# Antibody side chains against a Death on curing protein-like protein

The target is a bacterial Death on curing protein-like protein: MNEPTWLTEQMVLAIHEDLISQYGGLSGVRDSPLLAASLARPQHRFSYQSEVSLWELAAAYCFALCKNHPFVDGNKRTAFMAMYIFLGLNGYGFNAPEPEIVLVMEGLASGEIDENALHVWLEKYADKLL

The starting antibody Fv, numbered sequentially along each chain, is: VH: QVQLVQSGAEVKKPGASVKVSCKASGYIFLIYAIHWVRQAPGQGLEWMGYILPLRNRASYHQNFKDRVTMTRDTSISTAYMELSRLRSDDTAVYYCARGPGFSTTQTSLDIWGQGTTVTVSS VL: DIVMSQSPSSLSASVGDRVTITCKSSQSLLKKKNGNSALAWYQQKPGKSPKLLIYWASYRASGVPDRFSGSGSGTDFTLTISSLQPEDFATYYCQQGYDPITFGQGTKLEIK

Computed backbone of the complex, before any changes:
């Protein structure tokens, strides 16, 4: 695949601040090295895998941010939204039932859903944009 | 709180244009579609089209494509619908509504503006 | 365009009644990829904007009371209100979610 448009740290920080502003919680980065590592994960996958899909890259963002917990609060919501915006920047919309999103994100946080299952789920609900 | 707030009522003559604004608050404006739906007096709902704010791309229903323009200003989280060459049968309440995600299939409209009454009369 | 047909056009009922409204599409709304049908239900009170009740045929929107339920797949869909409340007297619309989006003609629910 062609190289996608990547999320920048500035974009993810803006997403996080906006989500805290709207949904509450403590703002701030808990662990800057983990934030950097989380955002690097999809780029590393792209560099080392010749047959990586856009869904795998989106899942890598969501998994890393959710698992590494780089923010004080709002890691699950930020992880989901980062994945969502990454897909949108690369020409795909994502639309899934809200109860299913909640269950998937809870399962990701608990470890019941792994990164591979996550990208399969993403592909199920992703559609090409105009 | 998530909301869409529209501009006030308009009275126009046939042949004029109207531009309705829709200001979003309480959510990330860029990541949701904004649809425009109108309702003539005593009638049902008529979909006009949508805009994708992040990509600045719009799609219009065939019935309106020659007369409608949908735009947005991301700096103020506001979408616009402009309808030109107005006719008396364009008299309606015009709604903006948020579509979930960037998806253009399986769309539902979860947040609606309060509506803008446009009256077109001689 | 996909034509959406609602039945009945109007309905009178009493508080506490069970009410059903049907909606039929001119072609299947099922998206095979995810197994969901692109069908939503809206409530509209006079002078107010529509309010989303049900999306994808059977998912209740946030904040919608559980007396509202949706069912059906493909072309035939039903909105059910299990025990009618005074605030439920309104016009109800179904909507199919493929471009171009179309709505049913509406069902007016009136107090008996």
């Amino acid at each position: 695949m062609n190289e996608p448009t990547w999320l920048t740290e500035q974009m993810v920080l803006a997403i996080h601040e906006d989500l805290i502003s709207q949904y509450g919680g403590l703002s701030g980065v808990r662990d800057s090295p983990l934030l950097a590592a989380s955002l690097a994960r999809p780029q590393h996958r792209f560099s080392y895998q010749s047959e990586v899909s856009l869904w795998e890259l989106a899942a890598a963002y969501c998994f890393a941010l959710c698992k590494n917990h780089p923010f004080v609060d709002g890691n699950k919501r930020t992880a989901f939204m980062a994945m969502y915006i990454f897909l949108g920047l690369n020409g795909y919309g994502f639309n899934a039932p809200e109860p299913e999103i909640v269950l998937v994100m809870e399962g990701l946080a608990s470890g019941e859903i792994d990164e591979n299952a996550l990208h399969v789920w993403l592909e199920k609900y992703a559609d090409k944009l105009l | 709180q998530v909301q869409l707030v529209q501009s006030g009522a308009e009275v126009k003559k046939p042949g004029a244009s109207v531009k309705v604004s829709c200001k979003a608050s309480g959510y990330i404006f860029l990541i949701y579609a904004i649809h425009w739906v109108r309702q003539a007096p005593g009638q049902g709902l008529e979909w006009m089209g949508y805009i994708l704010p992040l990509r600045n791309r719009a799609s219009y229903h065939q019935n309106f494509k020659d007369r409608v323009t949908m735009t947005r200003d991301t700096s103020i989280s506001t979408a616009y619908m402009e309808l030109s060459r107005l006719r008396s049968d364009d008299t309606a309440v015009y709604y903006c509504a948020r579509g979930p995600g960037f998806s253009t299939t399986q769309t539902s409209l979860d947040i609606w503006g309060q509506g803008t009454t446009v009256t077109v009369s001689s | 365009d996909i034509v959406m047909s609602q039945s009945p056009s109007s309905l009178s009922a009493s508080v506490g009644d069970r009410v059903t409204i049907t909606c039929k599409s001119s072609q299947s709304l099922l998206k095979k990829k995810n197994g969901n049908s692109a069908l939503a239900w809206y409530q509209q009170k006079p002078g107010k904007s529509p309010k989303l009740l049900i999306y994808w045929a059977s998912y209740r929107a946030s904040g919608v009371p559980d007396r509202f339920s949706g069912s059906g797949s493909g072309t035939d869909f039903t909105l059910t209100i299990s025990s009618l409340q005074p605030e439920d007297f309104a016009t109800y619309y179904c909507q199919q979610g493929y471009d171009p989006i179309t709505f049913g003609q509406g069902t007016k629910l009136e107090i008996k």

Every structure and outcome here is a computed view of the interface, not a laboratory measurement.

## CDR-H3 and the light-chain contacts

Design 1 takes the starting Fv as the template and introduces heavy S103→F. The variant shows far poorer predicted binding. In the template, this CDR-H3 serine rests against target N95, but with phenylalanine the antibody cannot be placed reliably. The ring may be too large for the loop's present arrangement.

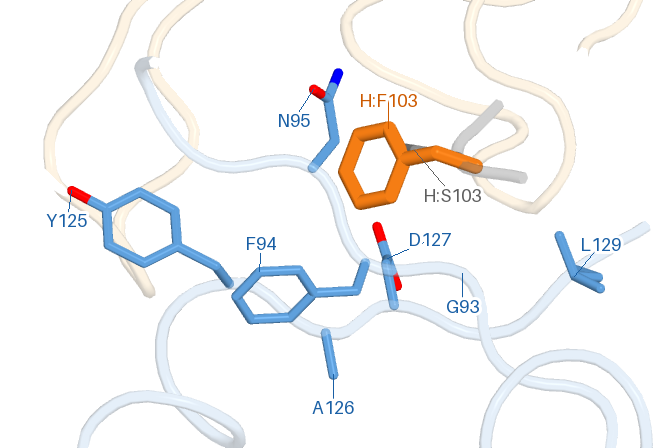
Heavy S103→F near target G93, N95 and D127, with the old side chain gray, the new one orange and target residues blue. Here and below, any dashes link polar atoms that lie close in one sampled model; the text goes by what most predictions agree on, which may be fewer bonds.

Design 2, carrying heavy R55→S, light K33→M and light W56→V, falls far short of the template in predicted binding. Heavy R55 and light K33 originally hydrogen-bond to the target backbone, while light W56 covers target N95, A96, P97 and Y125. The variant has no dependable bound structure, and any of the mutations could be responsible.

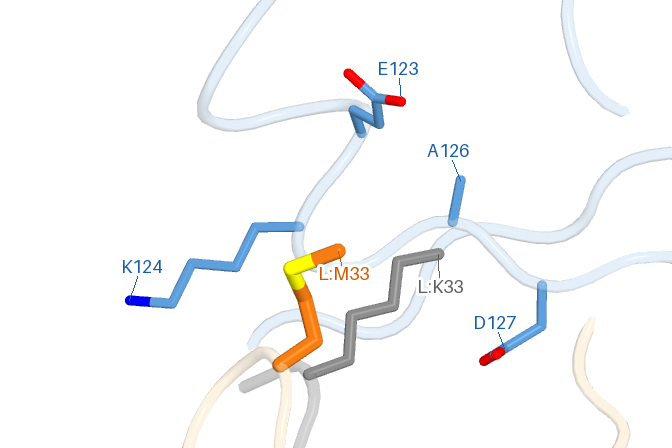
Light K33→M beside target E123, K124, A126 and D127.

With heavy G26→R, heavy F102→L and light Y55→V, design 3 is expected to attach much less firmly. In the template, heavy G26 only grazes target Q22, whereas heavy F102 nestles among target Y84, G88, G93 and L129. Light Y55, a framework residue, lies against target P97 and hydrogen-bonds to the backbone of E98. Losing the aromatic rings is a plausible cause, but no clear binding mode emerges and no mutation is isolated.

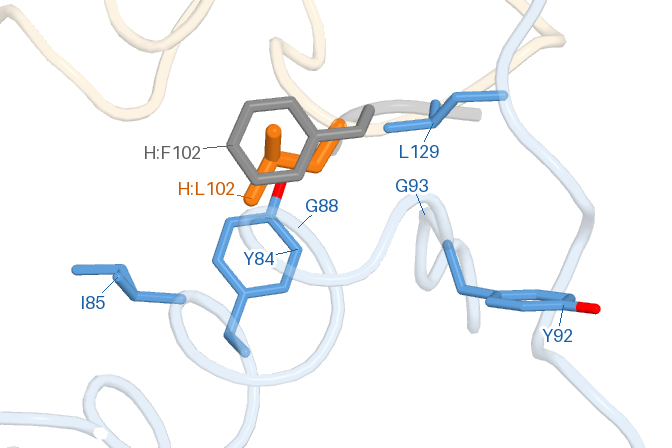
Heavy F102→L among target Y84, G88, G93 and L129.

Design 4, the light N36→P variant, shows much weaker predicted binding. This CDR-L1 asparagine merely brushes target P97 and Y125, so its contacts do not explain why the complex becomes uncertain. Proline restricts the backbone and lacks an amide hydrogen, which may distort the loop.

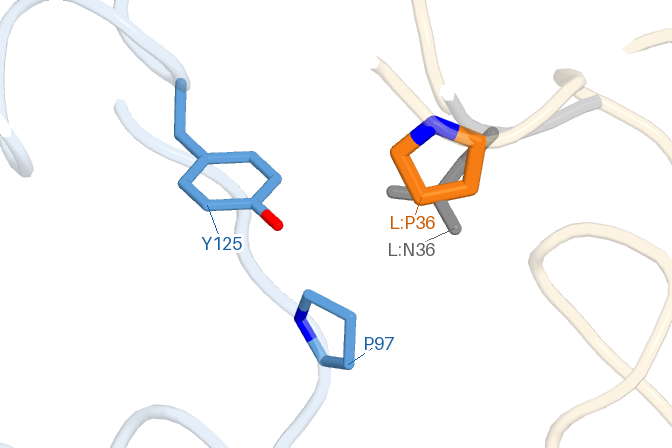
Light N36→P beside target P97 and Y125.

## CDR-H2 and the other flanking loops

Design 5 combines heavy Y27→W, L54→V and R57→T, and underperforms the template in modelled binding. At heavy position 27, a backbone hydrogen bond with target Q22 fades to a glancing contact. Heavy L54 lies against target G88 and L89, but the shorter valine scarcely reaches L89. Heavy T57 loses the arginine's faint contact with target L130. These losses may add up.

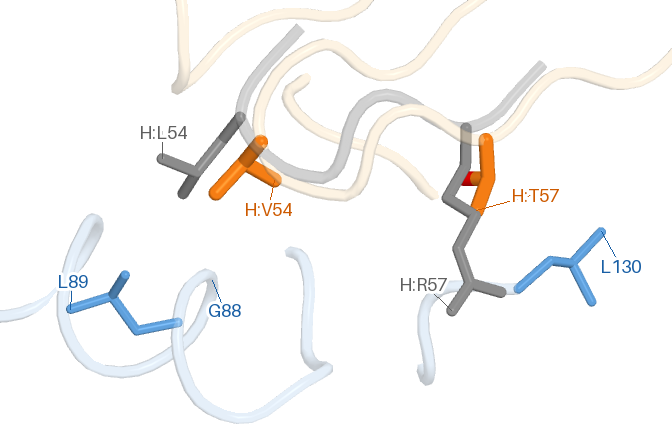
Heavy L54→V and R57→T with target G88, L89 and L130.

Carrying light K33→V alone, design 6 is predicted to hold the target far less firmly. The CDR-L1 lysine lies along target K124 and hydrogen-bonds to the backbone of E123 and A126. Valine's short, nonpolar side chain cannot supply those bonds, and the variant settles into no reliable position. This template may depend on them, or its loop may tolerate valine poorly.

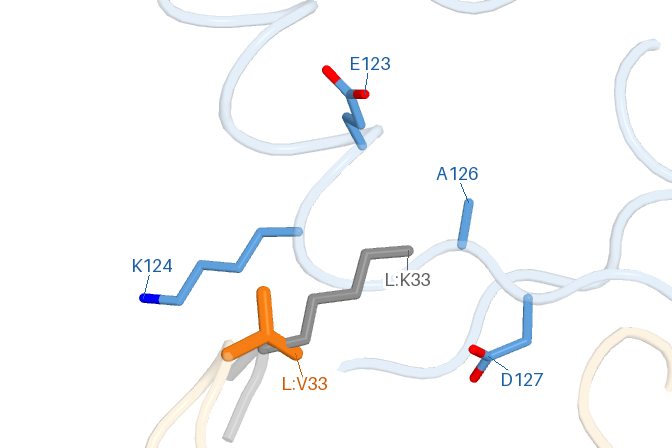
Light K33→V, laid onto the template's pose, near target E123, K124, A126 and D127.

Design 7, with heavy I28→V, heavy L54→Q and light W56→L, shows poorer computed binding. Heavy V28 preserves the contacts with target D18 and L19, but heavy Q54 finds no lasting partner. Light L56 keeps only target P97 from the broad patch that tryptophan covers. Elsewhere, heavy L52 and R55 stop packing against target L129, and heavy I31 loses its backbone hydrogen bond to target Y84. The contacts point toward heavy 54 and light 56 without separating their effects.

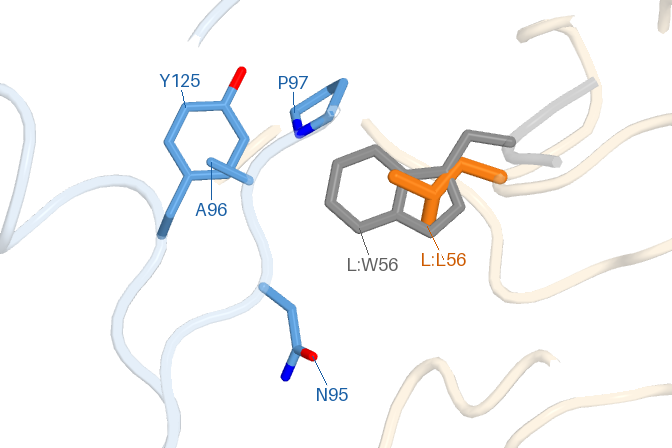
Light W56→L against target N95, A96, P97 and Y125.

Design 8 carries heavy A58→T and trails the template in predicted binding. The CDR-H2 alanine just reaches target L130, while threonine makes no stable contact. Its neighbors also suffer: heavy L52 and R55 lose their packing with target L129, and heavy L54 with target L89. A larger residue here may shift the loop.

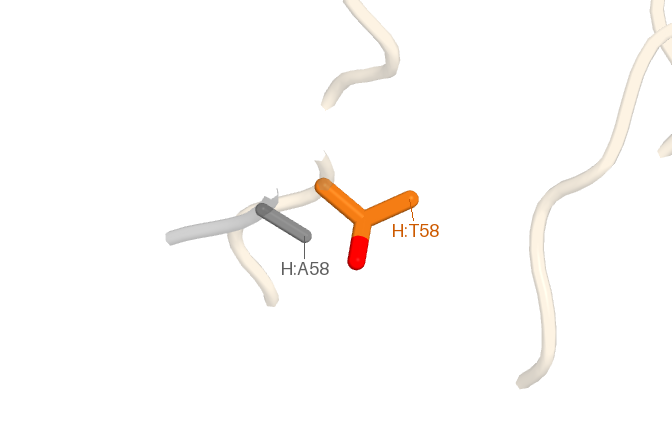
Heavy A58→T, with no target residue close enough to be drawn.

With heavy L52→M, design 9 is expected to attach about as firmly as the template. Both side chains rest against target L129, suggesting that either hydrophobic shape serves. The template keeps its leucine.

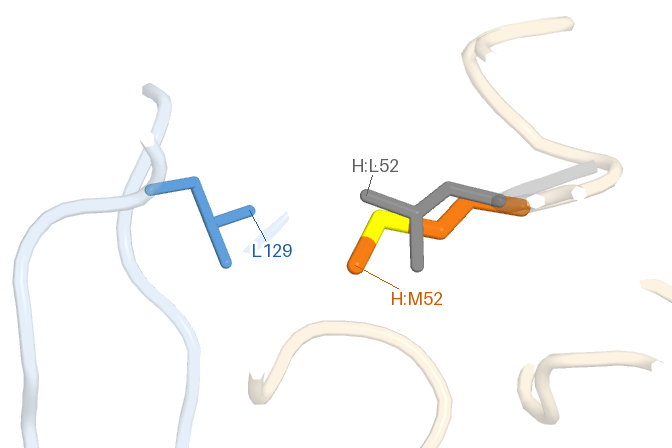
Heavy L52→M beside target L129.

Design 10, the heavy A58→L variant, shows weaker predicted binding. Alanine's marginal contact with target L130 disappears, heavy L52 parts from target L129, and heavy L54 parts from target L89. Since polar threonine and nonpolar leucine cause similar losses, size is a likelier explanation than polarity.

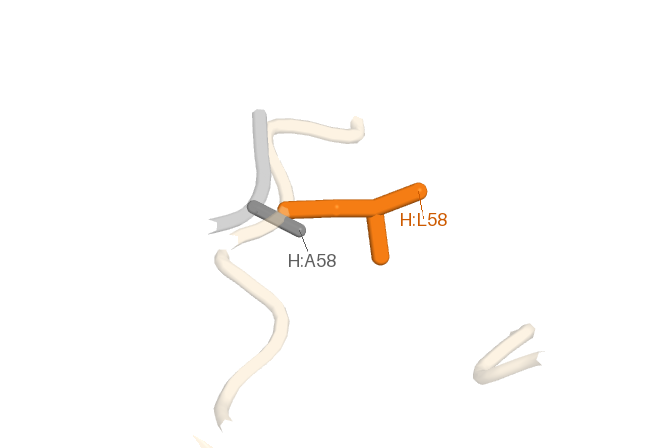
Heavy A58→L, with no target residue near enough to appear.

Design 11, bearing heavy T105→N, light N34→D and light Y55→L, falls far below the template in modelled binding. Originally, heavy T105 hydrogen-bonds to target D127, light N34 meets target K124 and Y125, and light Y55 engages target P97 and E98. Aspartate adds negative charge near acidic target residues, and leucine lacks tyrosine's ring and hydroxyl. Without a trustworthy structure for the variant, these remain only possible causes.

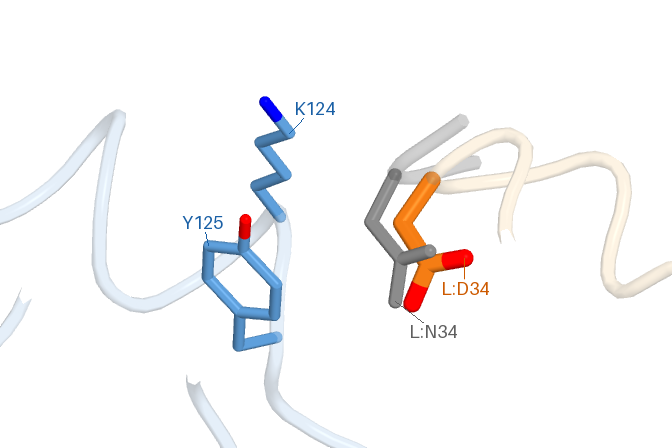
Light N34→D beside target K124 and Y125.

## CDR-H3 and CDR-L1

Carrying heavy P100→R, design 12 is predicted to attach far more firmly. Proline simply rests against target N95. Arginine forms backbone and side-chain hydrogen bonds with that residue, bonds to the backbone of target A96, and makes a salt bridge with target E98. Its long reach and positively charged, hydrogen-donating tip appear well suited to this polar stretch.

The surrounding contacts change too. Heavy F102 pairs its backbone with that of target F94, heavy I28 reaches target M81, and light Y55 gains a hydrogen bond to target E98. In exchange, heavy I31 and G101 lose their backbone bonds to target Y84, and heavy L54 leaves target L89. Design 12 becomes the template.

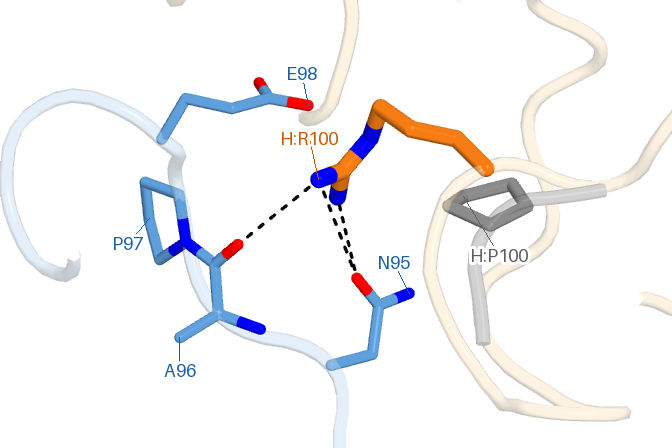
Heavy P100→R alongside target N95, A96, P97 and E98.

Design 13, the light K33→T variant, shows essentially unchanged predicted binding. Threonine gives up the bonds to target E123 and A126 and only skims K124. Meanwhile, heavy L54 gains contact with target I85, and heavy R55 bonds to the backbone of target G88. Valine at this position is costly in design 6, so either threonine is better tolerated or heavy R100 makes the lysine less necessary. The mutation is not retained.

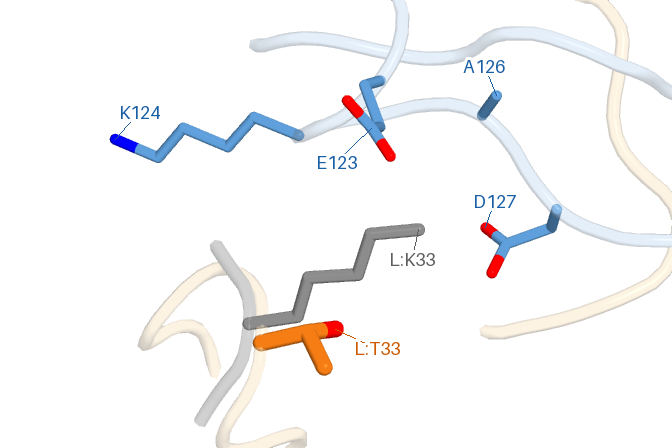
Light K33→T near target E123, K124, A126 and D127.

Design 14 combines heavy R55→Y, S103→F and T104→S, and outperforms the template in predicted binding. Heavy position 103 moves from target N95 to I85 and G88, a nonpolar helical surface that should suit a flat ring. Heavy position 104 shifts its faint contacts from the target's C-terminus to G93, F94 and N95. Heavy Y55 gives up the arginine's hold on target L129 and L130 and merely grazes G88 and L89.

Heavy F102 now reaches target M81, heavy T107 hydrogen-bonds to target N95, and light N34 bonds to the backbone of target K124. Heavy I31 leaves target Y84, heavy L54 leaves target G88, and heavy R100 loses its backbone bond to target N95. CDR-H3 seems to have rearranged, which could explain why it accepts the phenylalanine that fares so poorly in design 1. No single mutation can take the credit, and all three pass into the new template.

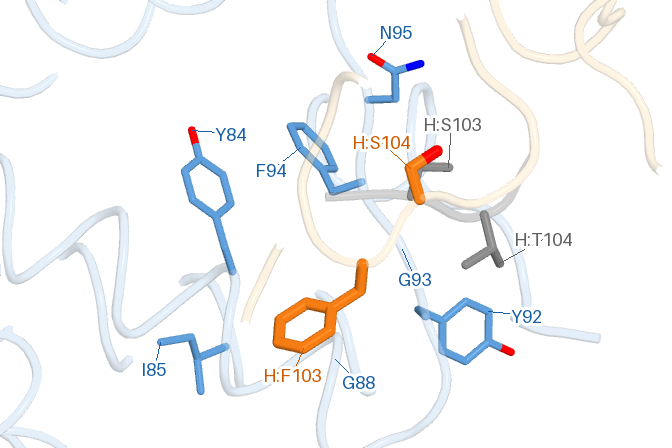
Heavy S103→F and T104→S, with the old binder laid onto the new pose, near target I85, G88, G93, F94 and N95.

With heavy I31→F, heavy R100→S and light Y59→N, design 15 is expected to attach much less firmly. In the template, heavy I31 fits against target M81 and I85, heavy R100 bonds to target N95 and A96, and light Y59 lies on target P97 and P99. The variant yields no convincing complex. Crowding at the first position or lost reach at the others could each contribute.

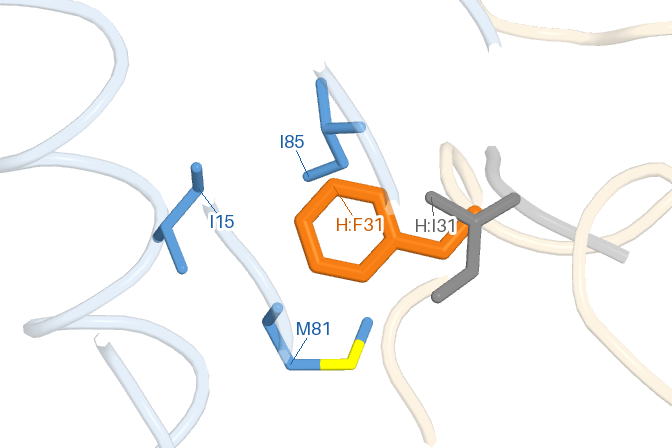
Heavy I31→F among target I15, M81 and I85.

Design 16, the light N36→L variant, shows about the same predicted binding. Leucine makes fuller contact with target P97 than asparagine does, but light N34 loses its bond to the backbone of target K124, and the changes may cancel. This tolerance fits a backbone explanation for proline in design 4, although the templates differ. The asparagine stays.

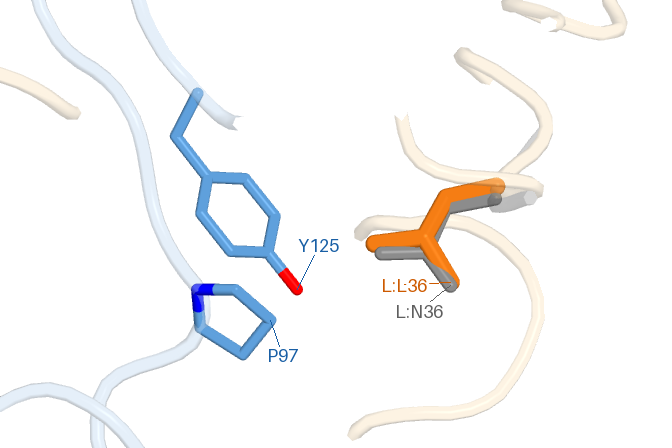
Light N36→L beside target P97 and Y125.

Design 17 carries heavy R100→L and underperforms the template in computed binding. Leucine makes a backbone hydrogen bond with target N95 but cannot reproduce arginine's side-chain bonds to N95 and A96. Heavy Y27 also loses its bond to target Q22. Since both proline and leucine fall behind arginine, the position appears to reward a long hydrogen-bond donor.

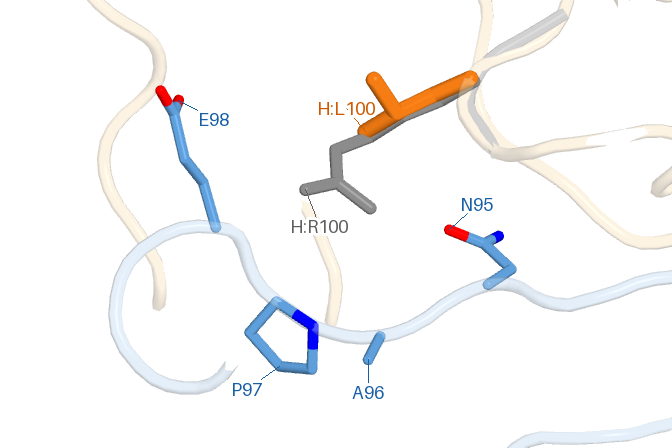
Heavy R100→L alongside target N95, A96, P97 and E98.

## The interface as a whole

The best design overall is design 14, which carries heavy R55→Y, P100→R, S103→F and T104→S. Its interface is modelled with confidence, and its predicted binding is far better than that of the starting Fv.

Its sequence is: VH: QVQLVQSGAEVKKPGASVKVSCKASGYIFLIYAIHWVRQAPGQGLEWMGYILPLYNRASYHQNFKDRVTMTRDTSISTAYMELSRLRSDDTAVYYCARGRGFFSTQTSLDIWGQGTTVTVSS VL: DIVMSQSPSSLSASVGDRVTITCKSSQSLLKKKNGNSALAWYQQKPGKSPKLLIYWASYRASGVPDRFSGSGSGTDFTLTISSLQPEDFATYYCQQGYDPITFGQGTKLEIK

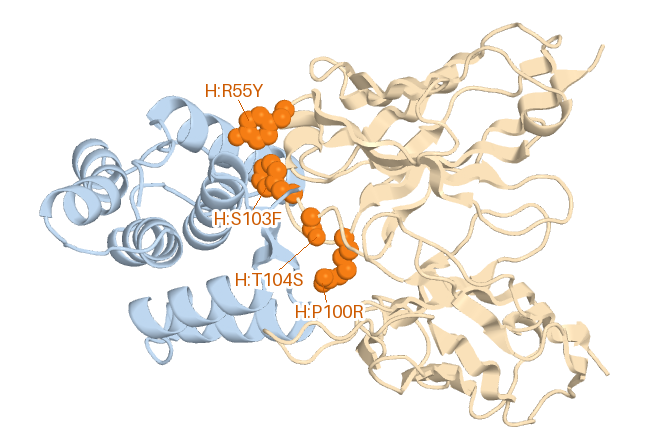
The final complex, with the target pale blue, the binder pale orange and the side chains that differ from the start as orange spheres.

The predictions favor a binder that engages the target's strand around N95 through hydrogen bonds. Arginine at heavy 100 has the clearest support, accompanied by heavy T107 and the backbone of heavy F102. On the target helix spanning M81 to G88, they favor hydrophobic side chains: heavy I28, I31, F102 and F103. The last is favored only in the company of the other retained mutations.

On the light chain, the preferred designs keep aromatic Y55, W56 and Y59 around target P97, although these are changed only in combination with other mutations. They also keep light K31 paired with target D127, and polar light K33 and N34 along the target backbone from E123 to A126.

The predictions tolerate methionine at heavy 52 in the starting Fv, and threonine at light 33 or leucine at light 36 in later templates. They disfavor larger residues at heavy 58, proline at light 36, valine at light 33, leucine at heavy 100, phenylalanine at heavy 103 on its own, and combinations that strip aromatic rings from the interface.